The nanobody covered a helical face of an ESAT-6-like protein from an unclassified member of the Oscillospiraceae. Methionines and alanines gave this surface a hydrophobic middle, bordered by asparagines, serines and glutamates. Every structure and binding effect described here was computed, and none was measured.

Target sequence: MGNDRIEIDFHAAMESADALDQIAADLENALNNSYGEAMMRLSESWKGTNASFYQEKAAALMEQIQGSVNQIRSGAEEVRRTANRIHKAELLARTLAEARNY

Starting nanobody: QVQLVEYGGGSVQAGGYLRLSCVASGSVSRIIFTGWYRQAPGKERELVASISINGGISYADSVKGRFTISRDNAKNTVYLQMNSLKPEDTAVYYCAALHLGRYLILYWGQGTQVTVSS

Predicted starting complex, target first:
Amino acid sequence: MGNDRIEIDFHAAMESADALDQIAADLENALNNSYGEAMMRLSESWKGTNASFYQEKAAALMEQIQGSVNQIRSGAEEVRRTANRIHKAELLARTLAEARNY
Amino acid sequence: QVQLVEYGGGSVQAGGYLRLSCVASGSVSRIIFTGWYRQAPGKERELVASISINGGISYADSVKGRFTISRDNAKNTVYLQMNSLKPEDTAVYYCAALHLGRYLILYWGQGTQVTVSS
Repeated sequence: MGNDRIEIDFHAAMESADALDQIAADLENALNNSYGEAMMRLSESWKGTNASFYQEKAAALMEQIQGSVNQIRSGAEEVRRTANRIHKAELLARTLAEARNY
Repeated sequence: QVQLVEYGGGSVQAGGYLRLSCVASGSVSRIIFTGWYRQAPGKERELVASISINGGISYADSVKGRFTISRDNAKNTVYLQMNSLKPEDTAVYYCAALHLGRYLILYWGQGTQVTVSS
């Protein structure tokens, strides 16, 4: 019965990491498909000195959002790393307890 | 810097087909969106089809079901397959690519003429 709890907690953590990766993928898709298309249409009409100002701001925002996507992915990997470390420690503790009972 | 070159324009009879190619060179890894525009004489330029870096595709209503956009990343080439061509499709077709650097810039090709006769 303790094994069930160790594995349930580990799988819950891994599912949370997968959900973070899905959120990152969804955000990246929205960035590329919705924002990119809108900027392609707007960029057709950007002219003159003010065009470079808007082009720079649009690029900066796009890079910022991509940075957030990358941070979410890094968070998912941290969750996985932590879950693996805890999982190993819990399995060792169970093994030691079981050895004492025999 | 991005350079775009269109190929594949020409004259065909109505009901025919053509395949346009847009070959990109330069900073191609920073292209996030590529599209085909067309401009008929006396009309405004219109976006006909587009494809994003992650494969999202969009078409103008006037060409849905007849035109297909695709990309070959190994060749840095975007294609427009044009089937069931109509005289109304007669235009200069331009490739355009949205480049993400310090600036978000739209680059244009020189254009290729497509003529569809009755």

Numbering runs sequentially along each chain and follows no antibody scheme. Each mutant was built from the working design, the best so far, and compared with it. All replacements were in the binder.

The first mutant was G35→L/G56→M/S58→Y. The glycines, in CDR1 and CDR2, grazed target M40 and N33 respectively, and CDR2's S58 hydrogen-bonded to target E37. Predicted binding was greatly reduced. No reliable complex emerged, perhaps because three larger side chains crowded the interface.

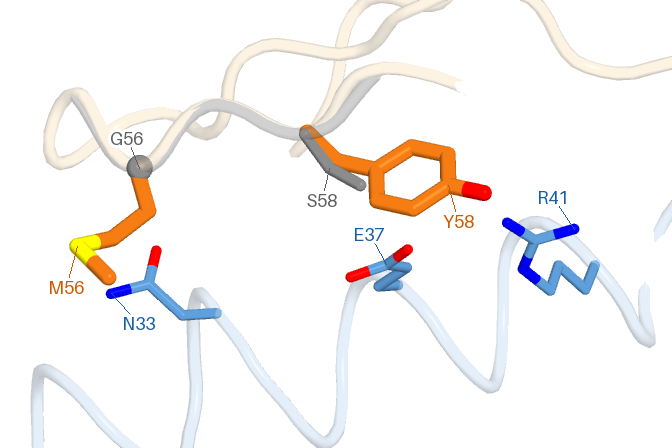
G56→M and S58→Y, overlaid on the earlier pose near target N33, E37 and R41, with old side chains gray, new ones orange and target residues blue. In every panel, a dashed line is a polar contact in that particular model; the text goes by what most predictions agree on, which may be fewer bonds.

In I32→R/S52→I/I105→A, CDR1's I32 had rested against target M62, binder S52 had contacted target N32 and hydrogen-bonded to N33, and CDR3's I105 had brushed target Q55. Predicted affinity was lower. The pose became uncertain, and a charge beside the hydrophobic M62 was one possible cause.

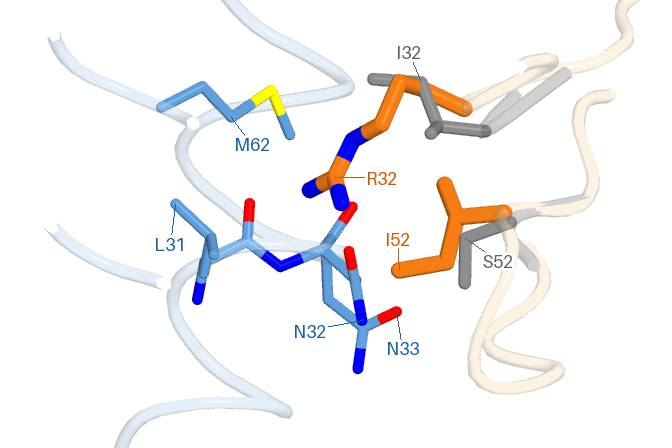
S52→I and I32→R, overlaid on the earlier pose with target L31, N32, N33 and M62.

G56→N/L104→S/I105→V changed two peripheral residues along with CDR3's L104, which lay against target M39, A58 and A59 and shared a backbone hydrogen bond with Q55. The set was predicted to weaken binding severely. It gave no trustworthy pose, plausibly because serine could not fill the leucine's hydrophobic site.

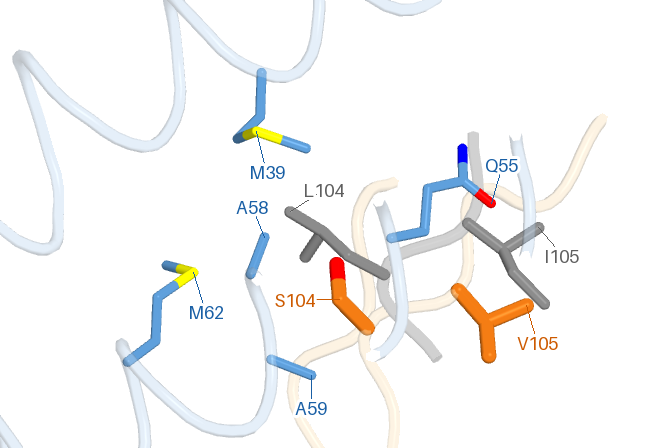
L104→S and I105→V beside target M39, Q55, A58, A59 and M62.

R30→W/L98→K/L106→I replaced a CDR1 arginine that formed a salt bridge with target E63, and two CDR3 leucines: L98 on target M39 and M40, and L106 on M40 and S43. Predicted affinity decreased, and the binder could not be placed with confidence. Burying a lysine among methionines may have been costly, as may losing the salt bridge.

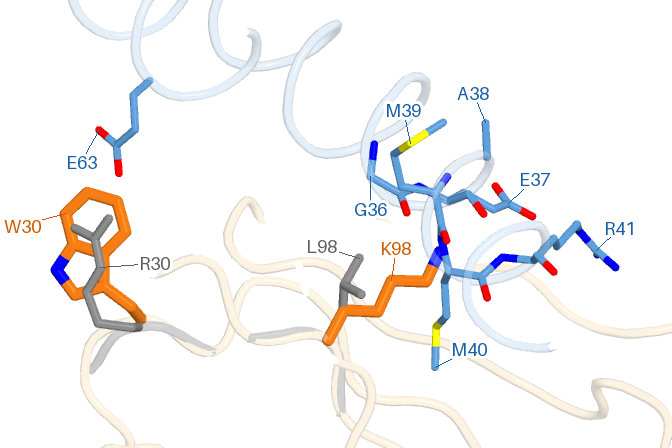
R30→W and L98→K, overlaid on the earlier pose with target G36 through R41 and E63.

G56→Q/Y103→K/L106→G altered the glycine near target N33, the CDR3 tyrosine lying across target S52, Q55 and E56, and the leucine on target M40 and S43. Predicted binding was improved, and this became the working design. Q56 reached target N29, while K103 hydrogen-bonded to target S52 and still touched Q55 and the acidic E56. G106 made little contact, but framework R45 now engaged target R41 and E44, and framework W108 met M40. Removing the leucine may have let the framework approach, though no single replacement could be credited.

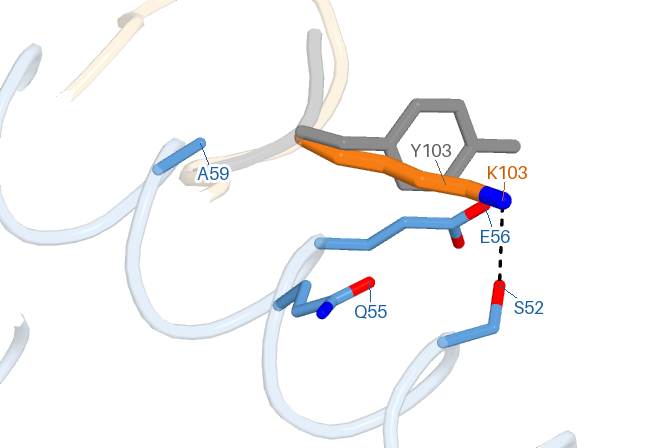
Y103→K beside target S52, Q55, E56 and A59.

N54→T changed a CDR2 residue that only skimmed target E28 and N32. Predicted binding was essentially unchanged. The threonine settled against E28, but this peripheral contact apparently added little, and N54 stayed.

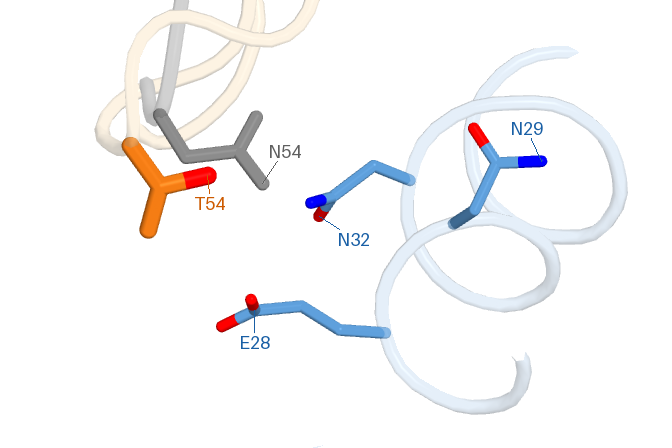
N54→T beside target E28, N29 and N32.

I32→F put an aromatic ring in place of the isoleucine on target M62. It was predicted to be roughly neutral and was not kept. The phenylalanine found no lasting partner, and binder R45 lost target R41 and E44. New contacts elsewhere, including binder A96 with target M40, may have compensated.

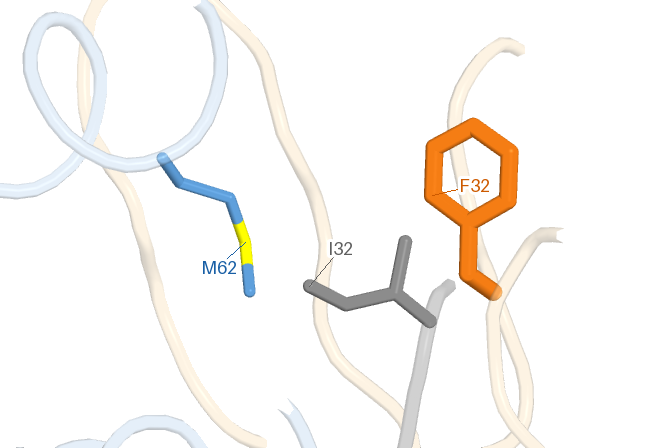
I32→F beside target M62.

In Q56→Y/L98→V/I105→H, the glutamine had touched target N29, the leucine had spanned G36, M39 and M40, and the isoleucine had grazed Q55. Predicted affinity was lower. Y56 and H105 kept similar contacts, but V98 reached only M40, and binder R45 again lost its partners. Valine was probably too short to cover this patch.

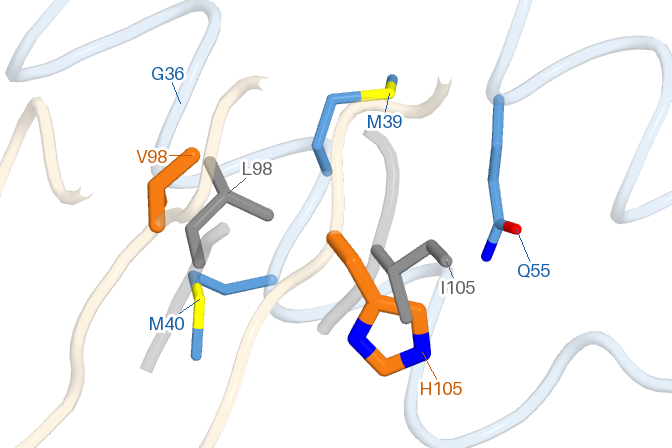
L98→V and I105→H with target G36, M39, M40 and Q55.

F33→K replaced a CDR1 phenylalanine resting on target M40. Predicted affinity increased, and the lysine joined the working design. It kept the M40 contact while forming a salt bridge with target E37 and a hydrogen bond to the backbone of N32. Framework Y37 also gained a hydrogen bond to target E37. Lysine likely suited this boundary because its hydrocarbon stem could lie on methionine while its charged tip reached polar partners.

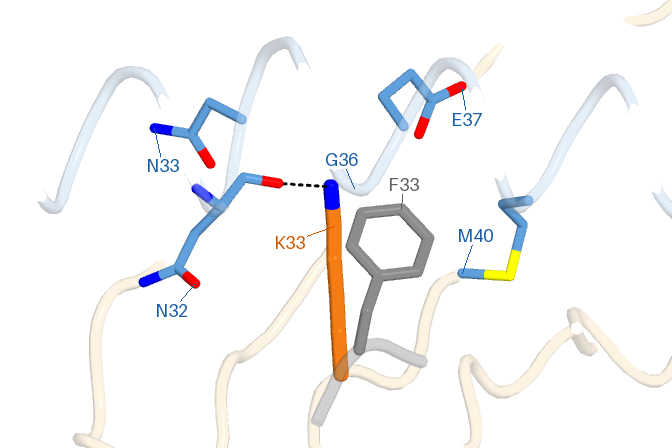
F33→K with target N32, N33, G36, E37 and M40.

Next came R30→S/Q56→T/G106→L. R30 had paired with target E63, Q56 had touched N29, and the backbone of G106 by now hydrogen-bonded to target S43. The combination was predicted to be deleterious. S30 had no stable partner, T56 shifted to target N33, and L106 touched M40, S43 and E44 without the backbone bond. Binder Y37 and R45 also lost hydrogen bonds, suggesting that the leucine held the framework away, although the missing salt bridge could also have mattered.

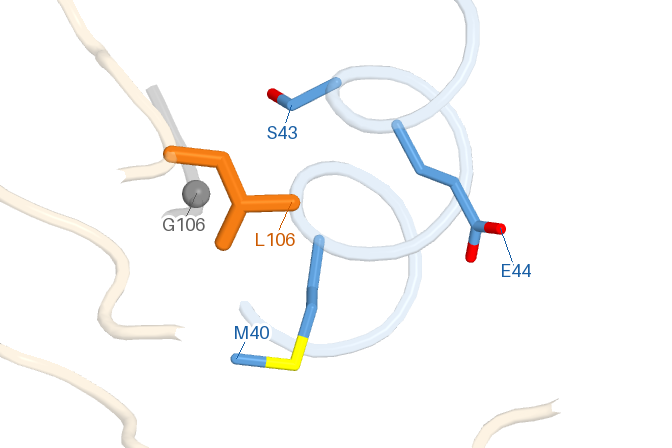
G106→L beside target M40, S43 and E44.

S52→V/A97→H/H99→Y involved residues with little contact: binder S52 now only brushed target N32, CDR3's A97 skimmed M40, and H99 had no consistent partner. Predicted binding was improved, and all three were carried forward. V52 fitted against target N32, and binder K33 gained a hydrogen bond to N33. H97 and Y99 stayed largely clear of the target, so the contacts did not explain any part they played.

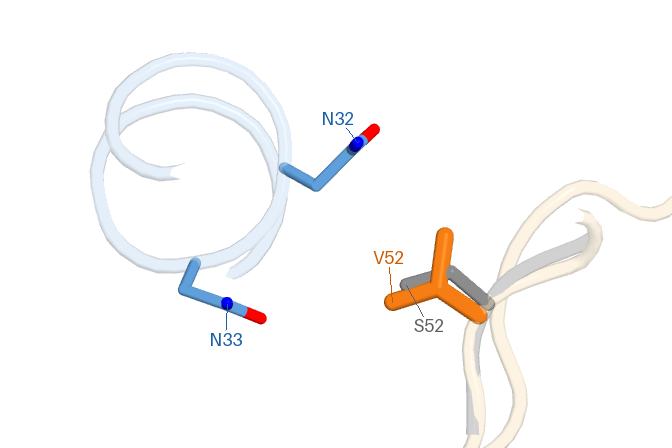
Binder S52→V beside target N32 and N33.

R102→K/L104→T/G106→R lay wholly in CDR3. R102 had grazed target Q55, E56 and A59, L104 had sat among Y35, M39, A58, A59 and M62, and G106 had bonded to S43. Predicted affinity fell sharply, and no dependable pose was found. A small polar residue at 104 and a bulky one at 106 could each have upset the loop's fit.

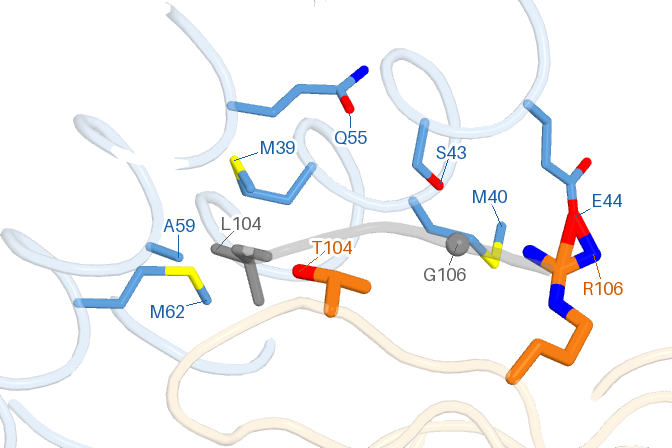
L104→T and G106→R with target M39, M40, S43, E44, Q55, A59 and M62.

In Q56→K/G101→S/G106→L, the glutamine had been hydrogen-bonding to target N29 and N33, G101 had lain just within reach of A59, and G106 had bonded to S43. Predicted binding was much reduced, leaving the pose unresolved. Lysine cannot both donate and accept hydrogen bonds as glutamine does, and leucine may again have crowded position 106.

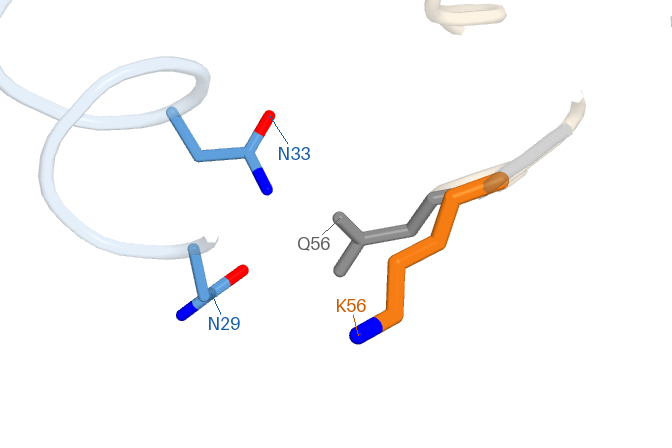
Q56→K, overlaid on the earlier pose beside target N29 and N33.

L100→I/G101→R/L104→V changed the CDR3 leucine on target A59, M62 and E63, the glycine near A59, and the leucine in the site lined by Y35 and M39. This mutant was predicted to weaken binding. I100 lost target E63, V104 lost Y35, and R101 hardly engaged. Side chains that branch close to the backbone seemed to lack leucine's reach, despite being hydrophobic.

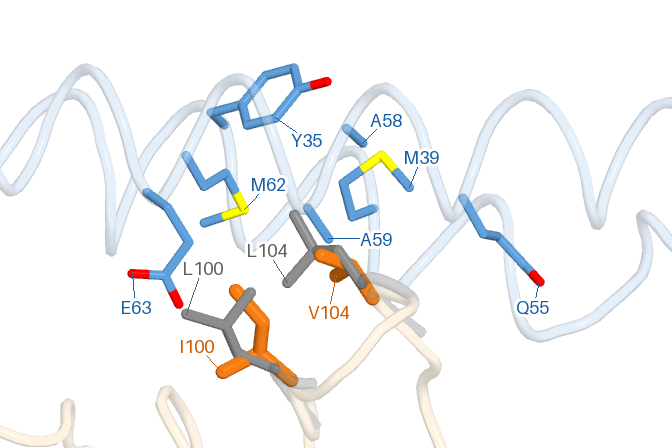
L104→V and L100→I with target Y35, M39, Q55, A58, A59, M62 and E63.

K33→I/Q56→G/K103→L exchanged three polar side chains. K33 had bonded to target N32, N33 and E37, Q56 to N29 and N33, and K103 to target S52. Predicted affinity was far lower. I33 and L103 still touched the target, but without those bonds, and G56 lost contact. Nonpolar packing apparently could not substitute for the polar network.

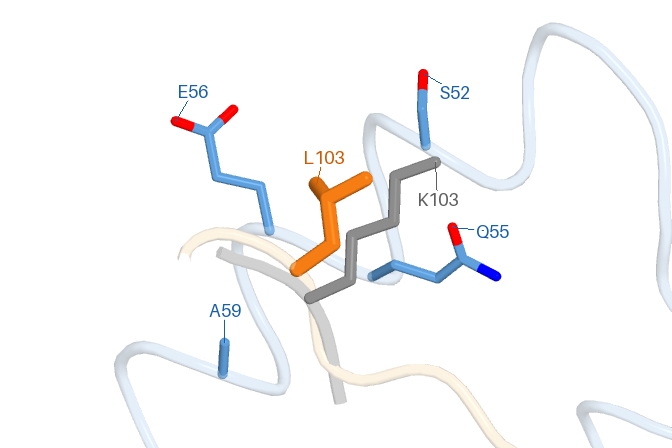
K103→L beside target S52, Q55, E56 and A59.

In V52→Q/L104→S/I105→Q, the valine had rested on target N32, the leucine had filled its hydrophobic site, and the isoleucine now leaned on Q55. The set was predicted to be strongly deleterious. Q52 hydrogen-bonded to target N32 and N33, and Q105 stayed on Q55. S104 kept its backbone bond but lost target Y35 and M62, and binder I32 also left M62. The lost hydrophobic packing probably outweighed the new hydrogen bonds.

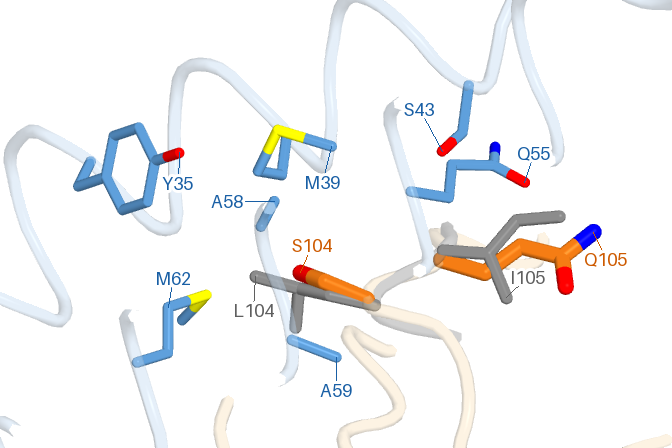
L104→S and I105→Q with target Y35, M39, S43, Q55, A58, A59 and M62.

G35→Q added a side chain where glycine had scarcely reached target M40. Predicted affinity decreased. The glutamine touched M40 and hydrogen-bonded to target E37, but binder K33 lost its bond to N33, Y37 its packing against E37, and R45 its bond to R41. The added bulk likely displaced its neighbours.

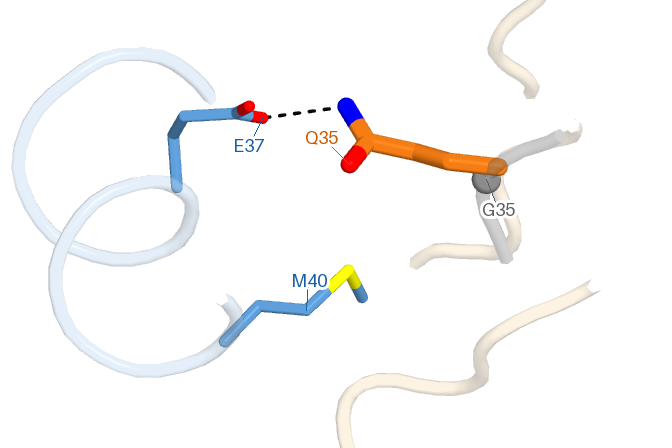
G35→Q beside target E37 and M40.

The best design overall therefore carried F33→K/S52→V/G56→Q/A97→H/H99→Y/Y103→K/L106→G. Its interface was modelled with confidence, and its predicted affinity was far higher than that of the starting nanobody.

Final nanobody: QVQLVEYGGGSVQAGGYLRLSCVASGSVSRIIKTGWYRQAPGKERELVASIVINGQISYADSVKGRFTISRDNAKNTVYLQMNSLKPEDTAVYYCAHLYLGRKLIGYWGQGTQVTVSS

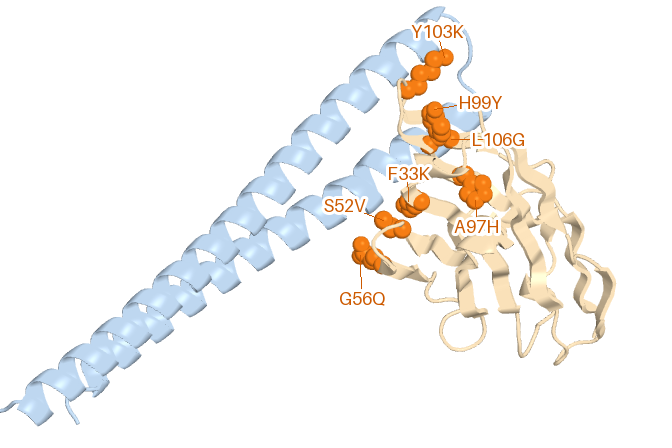
The final complex, with the target pale blue, the binder pale orange and side chains that differ from the start as orange spheres.

Against this target, the predictions favored leucines at binder positions 98, 100 and 104, covering the hydrophobic patch around target M39, M40, A59 and M62, with a backbone bond from 104 to target Q55. Every mutant that made these residues shorter, differently branched or polar had lower predicted affinity, though each also carried other replacements.

Around that patch, the predictions favored long polar side chains. The clearest case was lysine at binder 33, reaching target N32, N33 and E37. Glutamine at 56, facing target N29 and N33, lysine at 103, facing target S52, and valine at 52, against target N32, were supported only in combinations. Framework Y37, R45 and W108 extended the interface over target E37, M40, R41 and E44, while binder positions 32 and 54 each tolerated the one replacement tested alone.

Glycine was favored at binder 35 and 106, probably because it left room for a close approach. The predictions argued against adding bulk there, against stripping the polar side chains from the rim, and against gaining a hydrogen bond at the expense of neighbouring contacts or core packing.